Designing a minibinder against an ECF sigma factor

The target is an RNA polymerase sigma-24 subunit of the ECF subfamily, from Actinomycetota.

Target sequence: MPVPATRDDSSIAPVDPARPRRSRLPPFDAVVELHGRALLRFCIARLGPDRGEDAFQETLLAALRRYPQLRDPDAVLGWLFAIAHRKVIDGARSAARGPTPSDRIDEQAGAWLDPEPTGSVWSRVAQLPPKQREAIALRFLADLPHRDVGAAMGTSTEAARRNVHEGLRRLRADGDRA

Starting binder sequence: MSKAEKPKEVAKEYGLEKEFEEFEKKVKSGEKSKKEIERELLSKIVNGNSRNLELTILMYIYVAKLL

Structure prediction before any mutation:
């Protein structure tokens, strides 16, 4: 909403606020209102309905407890999805070694990206190398900018951008061949 | 990880202990099923229909994981 600091500072009354930045954390409920549906969708798409909801629940609890300690208001989205990413990875590993792996959720990528031959691009995303798959999911399922994709994965923004780019390139190459 | 203690302990930290205890009593009265309550709370969280979202999250986690 407010303009960045690089804008012409003399053009807006009273120009001091022409450099608005978030100086405080937004209320946690505002964060969940804005991002909760994307968070749930991301978790379910990665792990399926049951395990995805578990990851969503654990993400909300961890976030609720830790949010007062977050120091950078501009890092909220990446920080939230870093928690979710961890819970999704943990959930995928549990599914792979589950005590009763009778379900057909091929645990990791396949649990939420049913490999349908007819056009689910997400089944093809499941086939990507892990970092490209995760970057694509965060970028397009969670709608995160590359900076926040990097923060969520514990990588640089440039690495996130590269993984998204290479993932898209592979998807185009596979789609052209098919 | 102590399941029952986490949501209630967080409720204490947020000054919501009394409201959380009232919810516990309603759930234990058994008027609605666990699944029904769980779906209602999830809907309030993701659709923005909550007057106190922190409490709603804590109630949701309690029902989903501890009942």
């Amino acid at each position: 909403m407010p303009v960045p600091a690089t804008r012409d500072d003399s053009s807006i009354a009273p120009v001091d606020p022409a450099r608005p930045r978030r100086s405080r954390l937004p209320p946690f409920d505002a964060v969940v209102e804005l991002h909760g549906r994307a968070l749930l969708r991301f978790c379910i798409a990665r792990l399926g309905p049951d395990r995805g909801e578990d990851a969503f629940q654990e993400t909300l609890l961890a976030a609720l407890r830790r949010y007062p300690q977050l120091r950078d208001p501009d890092a909220v989205l990446g920080w939230l999805f870093a928690i979710a990413h961890r819970k999704v990875i943990d959930g995928a590993r549990s599914a792979a070694r589950g005590p009763t792996p009778s379900d057909r959720i091929d645990e990791q990528a396949g649990a939420w990206l049913d490999p349908e031959p007819t056009g689910s691009v997400w089944s093809r995303v499941a086939q990507l190398p892990p970092k490209q798959r995760e970057a694509i999911a965060l970028r397009f399922l969670a709608d995160l900018p590359h900076r926040d994709v990097g923060a969520a994965m514990g990588t640089s923004t440039e690495a996130a951008r590269r993984n998204v780019h290479e993932g898209l390139r592979r998807l185009r190459a596979d789609g052209d061949r098919a | 990880m102590s399941k029952a203690e986490k949501p209630k302990e967080v409720a204490k930290e947020y000054g919501l202990e009394k409201e959380f205890e009232e919810f516990e009593k309603k759930v234990k009265s058994g008027e609605k099923s666990k699944k029904e309550i769980e779906r209602e709370l999830l809907s309030k969280i993701v659709n923005g229909n909550s007057r106190n979202l922190e409490l709603t999250i804590l109630m949701y986690i309690y029902v989903a994981k501890l009942l």

All structures and binding effects described here are inferred by computation, and none has been measured.

Variant 1. Binding to the target is examined for L42I, and the predicted result is a large loss relative to the starting design, which remains the incumbent, or best design so far. Leu42, in the binder's third helix, rests against the target's Leu40 and Phe56. With isoleucine, the binder cannot be placed reliably. The two side chains are similarly hydrophobic, so the trouble is probably shape: isoleucine branches closer to the backbone.

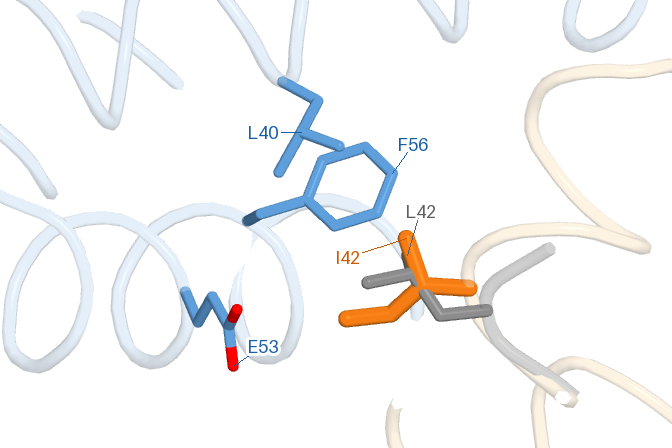
L42I beside target Leu40, Glu53 and Phe56, with the old side chain gray, the new one orange and the target's residues blue. Each close-up shows one of several predicted models, with close polar atoms joined by dashes; the text goes by what most predictions agree on, which may be fewer bonds.

Variant 2. Introducing R39K into the binder's third helix decreases its predicted affinity, and the incumbent stays. Arg39 forms a salt bridge with the target's Glu53, whereas the lysine variant has no dependable binding arrangement. Since the positive charge is preserved, arginine's longer reach or its broad hydrogen-bonding tip may be what matters.

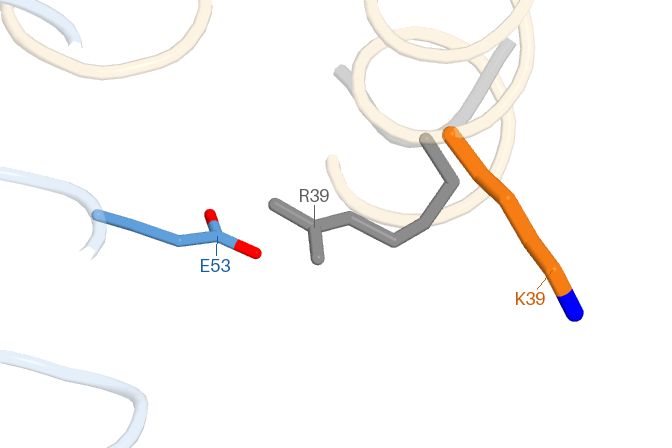
R39K shown with the target's Glu53.

Variant 3. For E54L, in the binder's fourth helix, modelled binding deteriorates sharply, and the replacement is dropped. Glu54 touches the target's Leu64 but also lies near its negatively charged Asp29. Leucine could in principle remove that repulsion and keep the packing, yet no convincing complex emerges. Perhaps the position needs a water-friendly tip on its side chain.

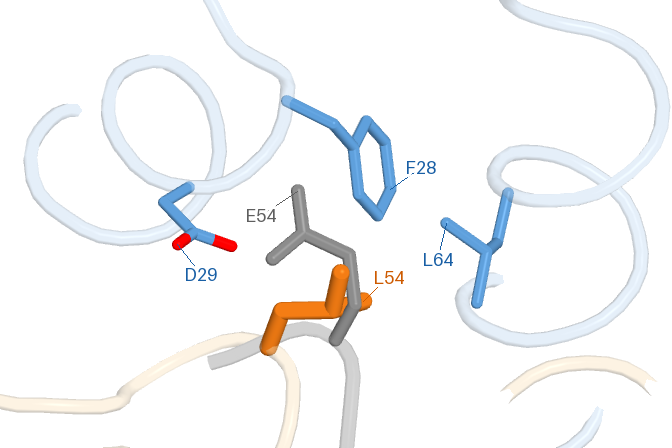
E54L with target Phe28, Asp29 and Leu64.

Variant 4. The Y14F variant's engagement with the target is predicted to intensify, and it becomes the incumbent. Tyr14, in the binder's first helix, leans on the target's Leu64 and hydrogen-bonds to its backbone. Phenylalanine keeps only the packing, while elsewhere binder Val46 meets target Phe56 and binder Leu53 meets target Phe28. Giving up the hydroxyl may let the binder settle more comfortably onto this hydrophobic surface.

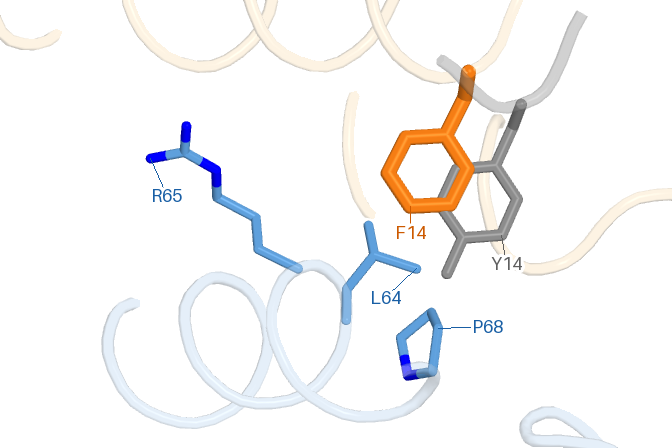
Y14F near the target's Leu64, Arg65 and Pro68.

Variant 5. With K3Y, the computed result for binding is a large loss, so Lys3 is retained. This first-helix lysine has no persistent target contact in the incumbent. Tyrosine lies against the target's Glu58 and hydrogen-bonds to it, but binder Lys65 loses its salt bridge to that glutamate and its packing against target Gln57. The new contacts appear to come at the expense of more valuable ones.

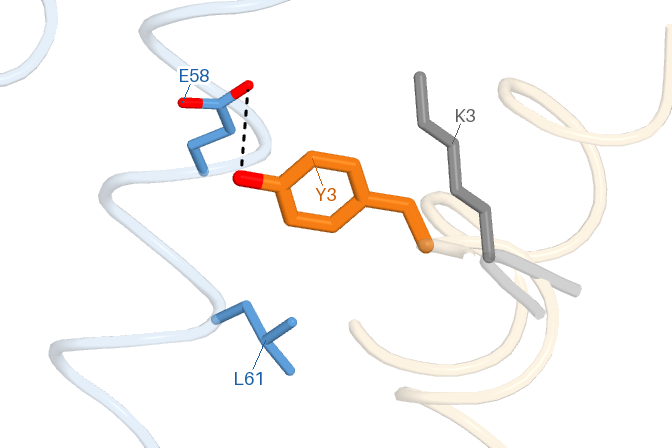
K3Y alongside target Glu58 and Leu61.

Variant 6. Introducing V46G into the binder's third helix greatly decreases its expected affinity, leaving the incumbent in place. Val46 contacts the target's Phe56, and its backbone hydrogen-bonds to target Arg37. The glycine variant finds no well-defined position on the target. Glycine both removes the hydrophobic side chain and tends to loosen helices, and either effect could be responsible.

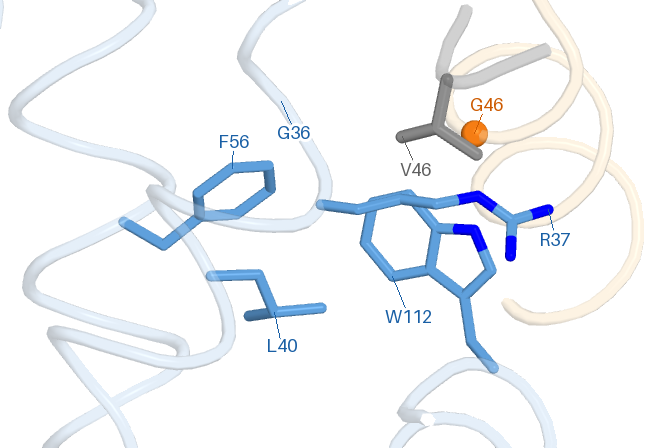
V46G among the target's Gly36, Arg37, Leu40, Phe56 and Trp112.

Variant 7. For V10R, predicted binding deteriorates severely relative to the incumbent, and valine stays. Val10, in the binder's first helix, nestles against the target's Leu61 and Arg65. With arginine, the structure of the complex becomes uncertain. A long, positive side chain plausibly crowds this spot and repels the target's own arginine.

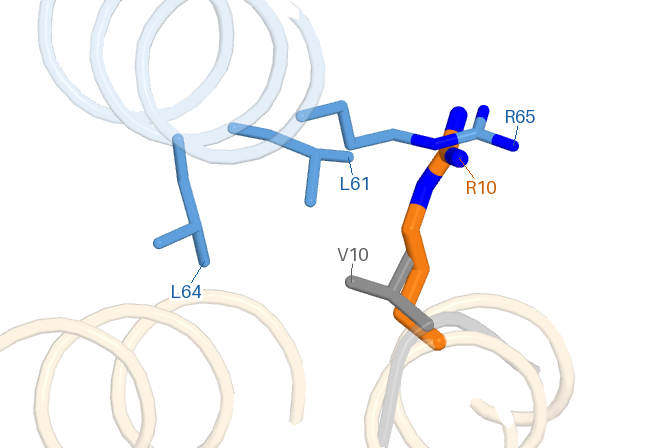
V10R laid onto the earlier design's pose, with target Leu61, Leu64 and Arg65.

Variant 8. The I57P variant's engagement with the target is expected to fade markedly, and it is set aside. Ile57, in the binder's fourth helix, sits against target Leu60, while proline yields no trustworthy placement. Proline lacks the backbone NH that helical hydrogen bonding requires, so it probably distorts a helix that supplies much of the interface.

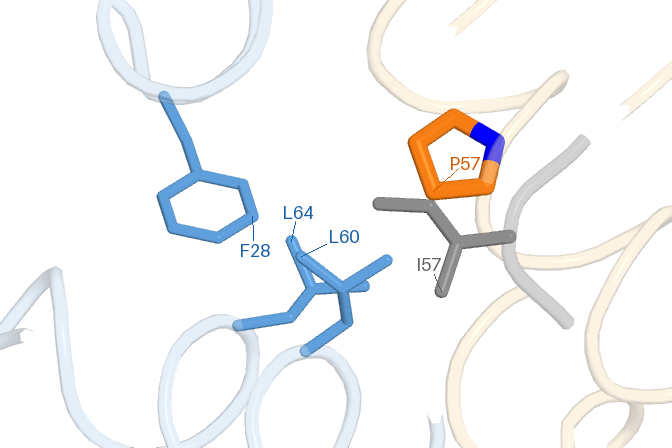
I57P with the target's Phe28, Leu60 and Leu64.

Variant 9. Binding is examined for R39N, back in the binder's third helix, and the prediction is a large loss that leaves the incumbent standing. The salt bridge to target Glu53 disappears, and asparagine makes no lasting contact in its place. Binder Val46 also parts from target Phe56. A short, neutral amide seems unable to do arginine's job.

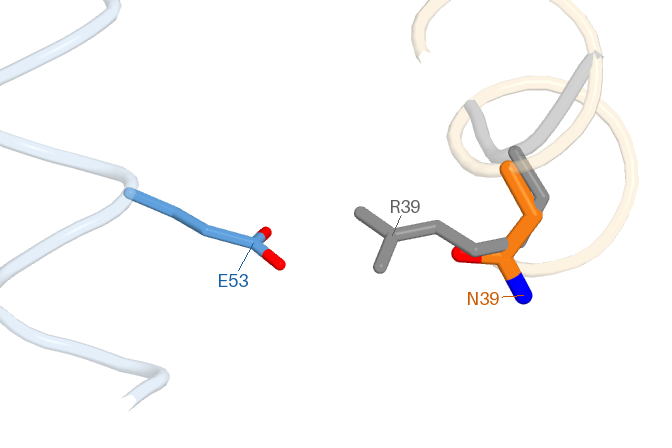
R39N shown with target Glu53.

Variant 10. Introducing R39H at the same binder position greatly decreases predicted affinity, so Arg39 is kept. Histidine likewise forfeits the bridge to target Glu53 without finding a stable partner, and binder Val46 again leaves target Phe56. Histidine is short and mostly uncharged at neutral pH. Together with lysine and asparagine, it suggests that both charge and geometry count here.

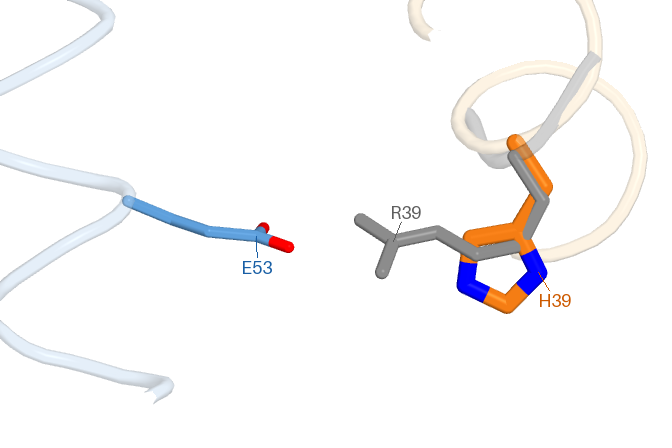
R39H and the target's Glu53.

Variant 11. For E38K, in the binder's third helix, modelled binding improves, and the new incumbent carries it together with Y14F. Glu38 holds a negative charge near the target's Glu53, and lysine turns that repulsion into a salt bridge. Binder Tyr60 also gains packing and a hydrogen bond with Glu53. These gains apparently outweigh the costs: binder Lys6 approaches the similarly charged target Arg65, and binder Val46 and Lys65 lose their packing against target Phe56 and Gln57, respectively.

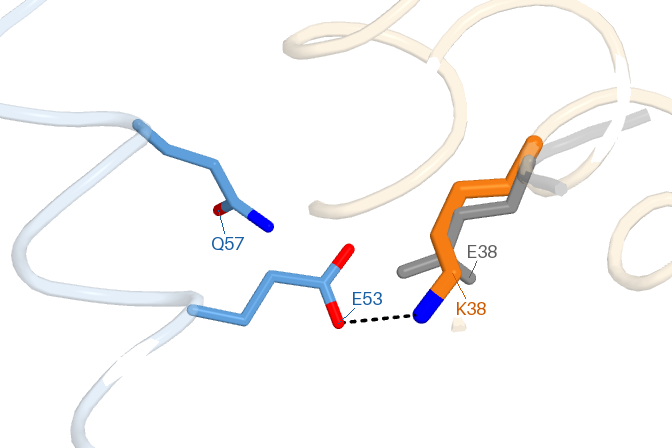
E38K beside target Glu53 and Gln57.

Variant 12. The I57F variant's engagement with the target is predicted to fade steeply, and the incumbent holds. Isoleucine at this fourth-helix position contacts target Leu60, but phenylalanine leaves the binding mode unresolved. The rigid ring may be too bulky for the space, which would make fit as important as hydrophobicity.

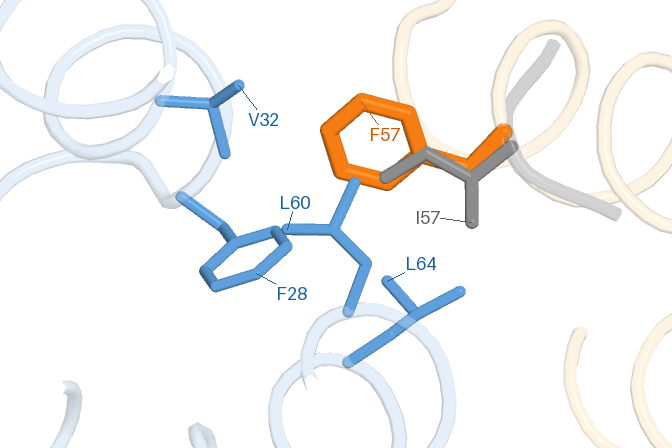
I57F among the target's Phe28, Val32, Leu60 and Leu64.

Variant 13. With Y60H, the computed result for binding is a large loss, and tyrosine is retained. Tyr60, in the binder's fourth helix, lies across the target's Glu53, Phe56 and Gln57, hydrogen-bonding to the glutamate and the glutamine. Histidine gives no reliable complex. Its smaller, more polar ring presumably cannot reproduce that combination of packing and reach.

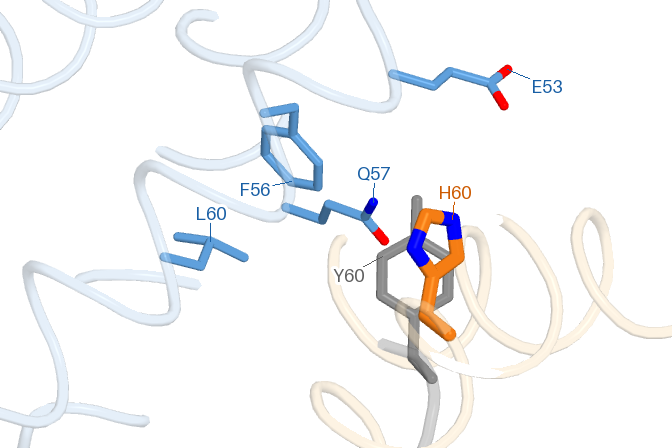
Y60H with target Glu53, Phe56, Gln57 and Leu60.

Variant 14. Introducing V10E into the binder's first helix sharply decreases its modelled affinity, so the replacement is discarded. Glutamate trades valine's packing against target Leu61 and Arg65 for a salt bridge with Arg65. New contacts also join binder Val46 to target Gly36 and binder Tyr60 to target Leu60. Since charges of both signs fare badly at position 10, compact nonpolar packing is probably what the site rewards.

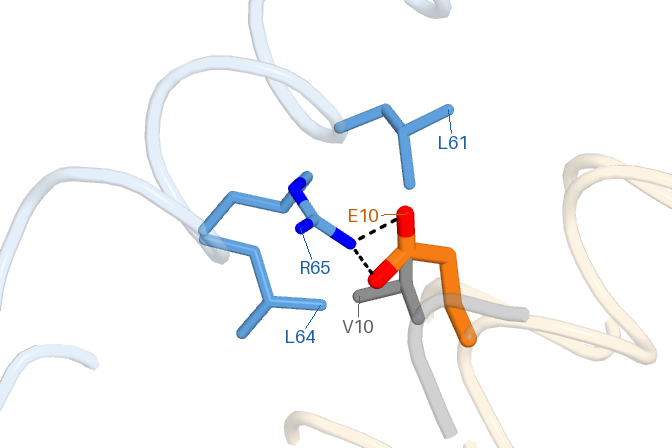
V10E near the target's Leu61, Leu64 and Arg65.

Variant 15. For F14Y, which restores the original first-helix residue, predicted binding deteriorates, and Phe14 stays. Tyrosine keeps the contact with target Leu64 and recovers the hydrogen bond to its backbone, while binder Tyr60 picks up target Leu60. The added contacts do not explain the loss, although the cost of removing water from the hydroxyl might. The preference for phenylalanine thus holds both with and without E38K.

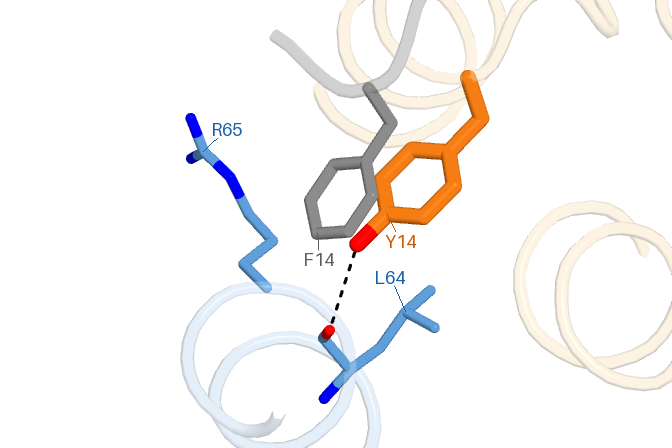
F14Y alongside target Leu64 and Arg65.

Variant 16. The K65L variant's engagement with the target is expected to fade substantially, and it is not carried forward. Lys65, in the binder's fourth helix, only grazes target Gln57 and Glu58 in the incumbent. Leucine makes no consistent contact, and the binder shifts, separating its Lys6, Asn47 and Leu53 from the target's Leu61, Arg37 and Phe28, respectively. Even a loosely held positive charge may help orient the binder over this acidic region.

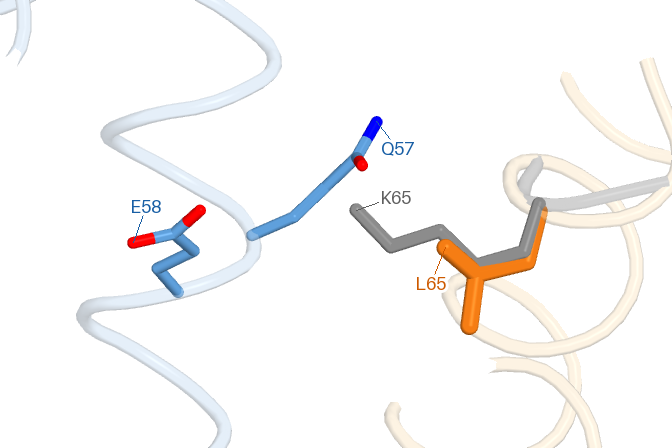
K65L with the target's Gln57 and Glu58.

Variant 17. Binding is examined for Y60S, in the binder's fourth helix, and the predicted result is a loss, so the incumbent stands. Of tyrosine's target partners, serine keeps only Gln57, through packing and a backbone hydrogen bond. The binder moves: its Lys38 and Leu42 settle against target Glu53, and Lys38 bridges to target Asp54. Meanwhile binder Lys6 leaves target Leu61 and Arg65, and binder Leu58 leaves target Leu64. The rearrangement may partly compensate, which could explain why serine costs less than histidine.

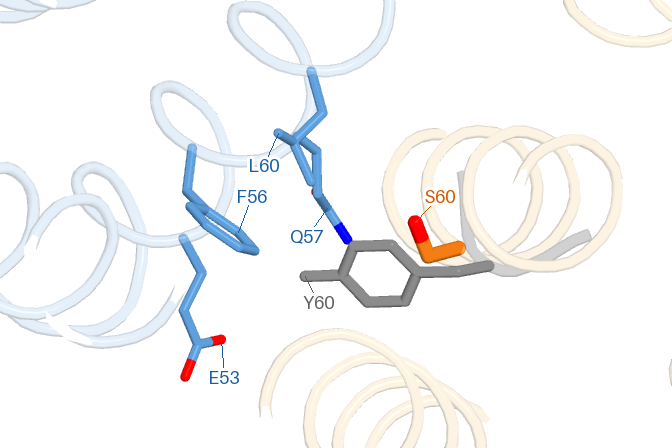
Y60S beside target Glu53, Phe56, Gln57 and Leu60.

Variant 18. Introducing E54K into the binder's fourth helix increases its predicted affinity, and this variant becomes the incumbent. Glutamate and lysine both rest against target Leu64, so direct contacts do not account for the gain. Longer-range electrostatics may contribute, since Glu54 lies near target Asp29 in the starting design. Unlike leucine, lysine offers a charged tip as well as a hydrocarbon stem for packing.

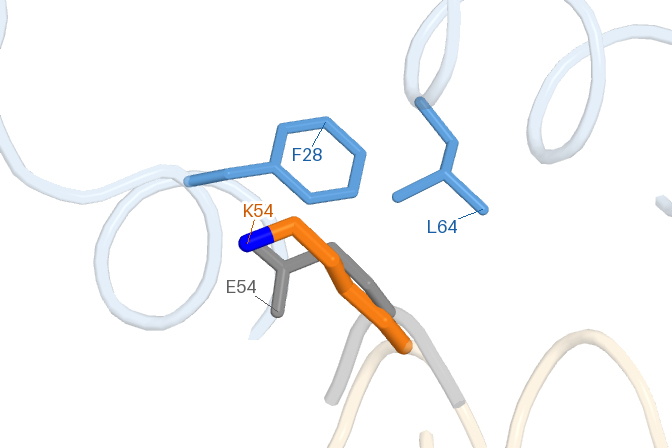
E54K with the target's Phe28 and Leu64.

The best design overall carries Y14F, E38K and E54K, and is predicted to bind far better than the starting design, in a confidently modelled complex.

Final binder sequence: MSKAEKPKEVAKEFGLEKEFEEFEKKVKSGEKSKKEIKRELLSKIVNGNSRNLKLTILMYIYVAKLL

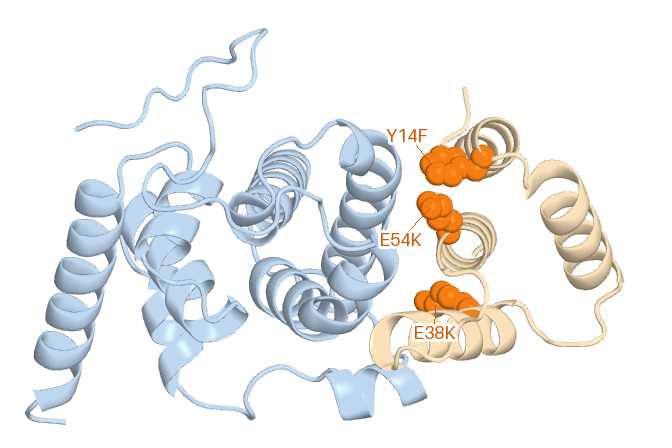
The whole final complex, with the target pale blue, the binder pale orange and the side chains changed by Y14F, E38K and E54K as orange spheres.

The predictions favor a binder that covers this target's hydrophobic surface with closely fitting side chains. Binder Leu42 meets target Leu40 and Phe56, and binder Ile57 meets target Leu60. The binder's Val10 and Ile61 cover target Leu61, while its Phe14 and Leu58 cover target Leu64. Valine is preferred to glycine at binder position 46, which ends up against target Arg37. At position 60, tyrosine supplies both a ring for target Phe56 and hydrogen bonds to target Glu53 and Gln57.

Around that core, the predictions favor positive charge facing the target's acidic residues. In the final model, binder Lys38, Lys65 and Lys3 pair with target Glu53, Asp54 and Glu58, respectively, while binder Glu13 offers the opposite charge to target Arg65. Lysine is also preferred at binder position 54, and arginine at 39, although Arg39 is not among the final contacts.

The changes to avoid are altered branching or added bulk in the core, glycine or proline in the contacting helices, charge at position 10, a smaller side chain at 60, and uncharged replacements for the interface lysines. An extra hydrogen bond or salt bridge does not by itself promise better predicted binding, and should be weighed against whatever it displaces.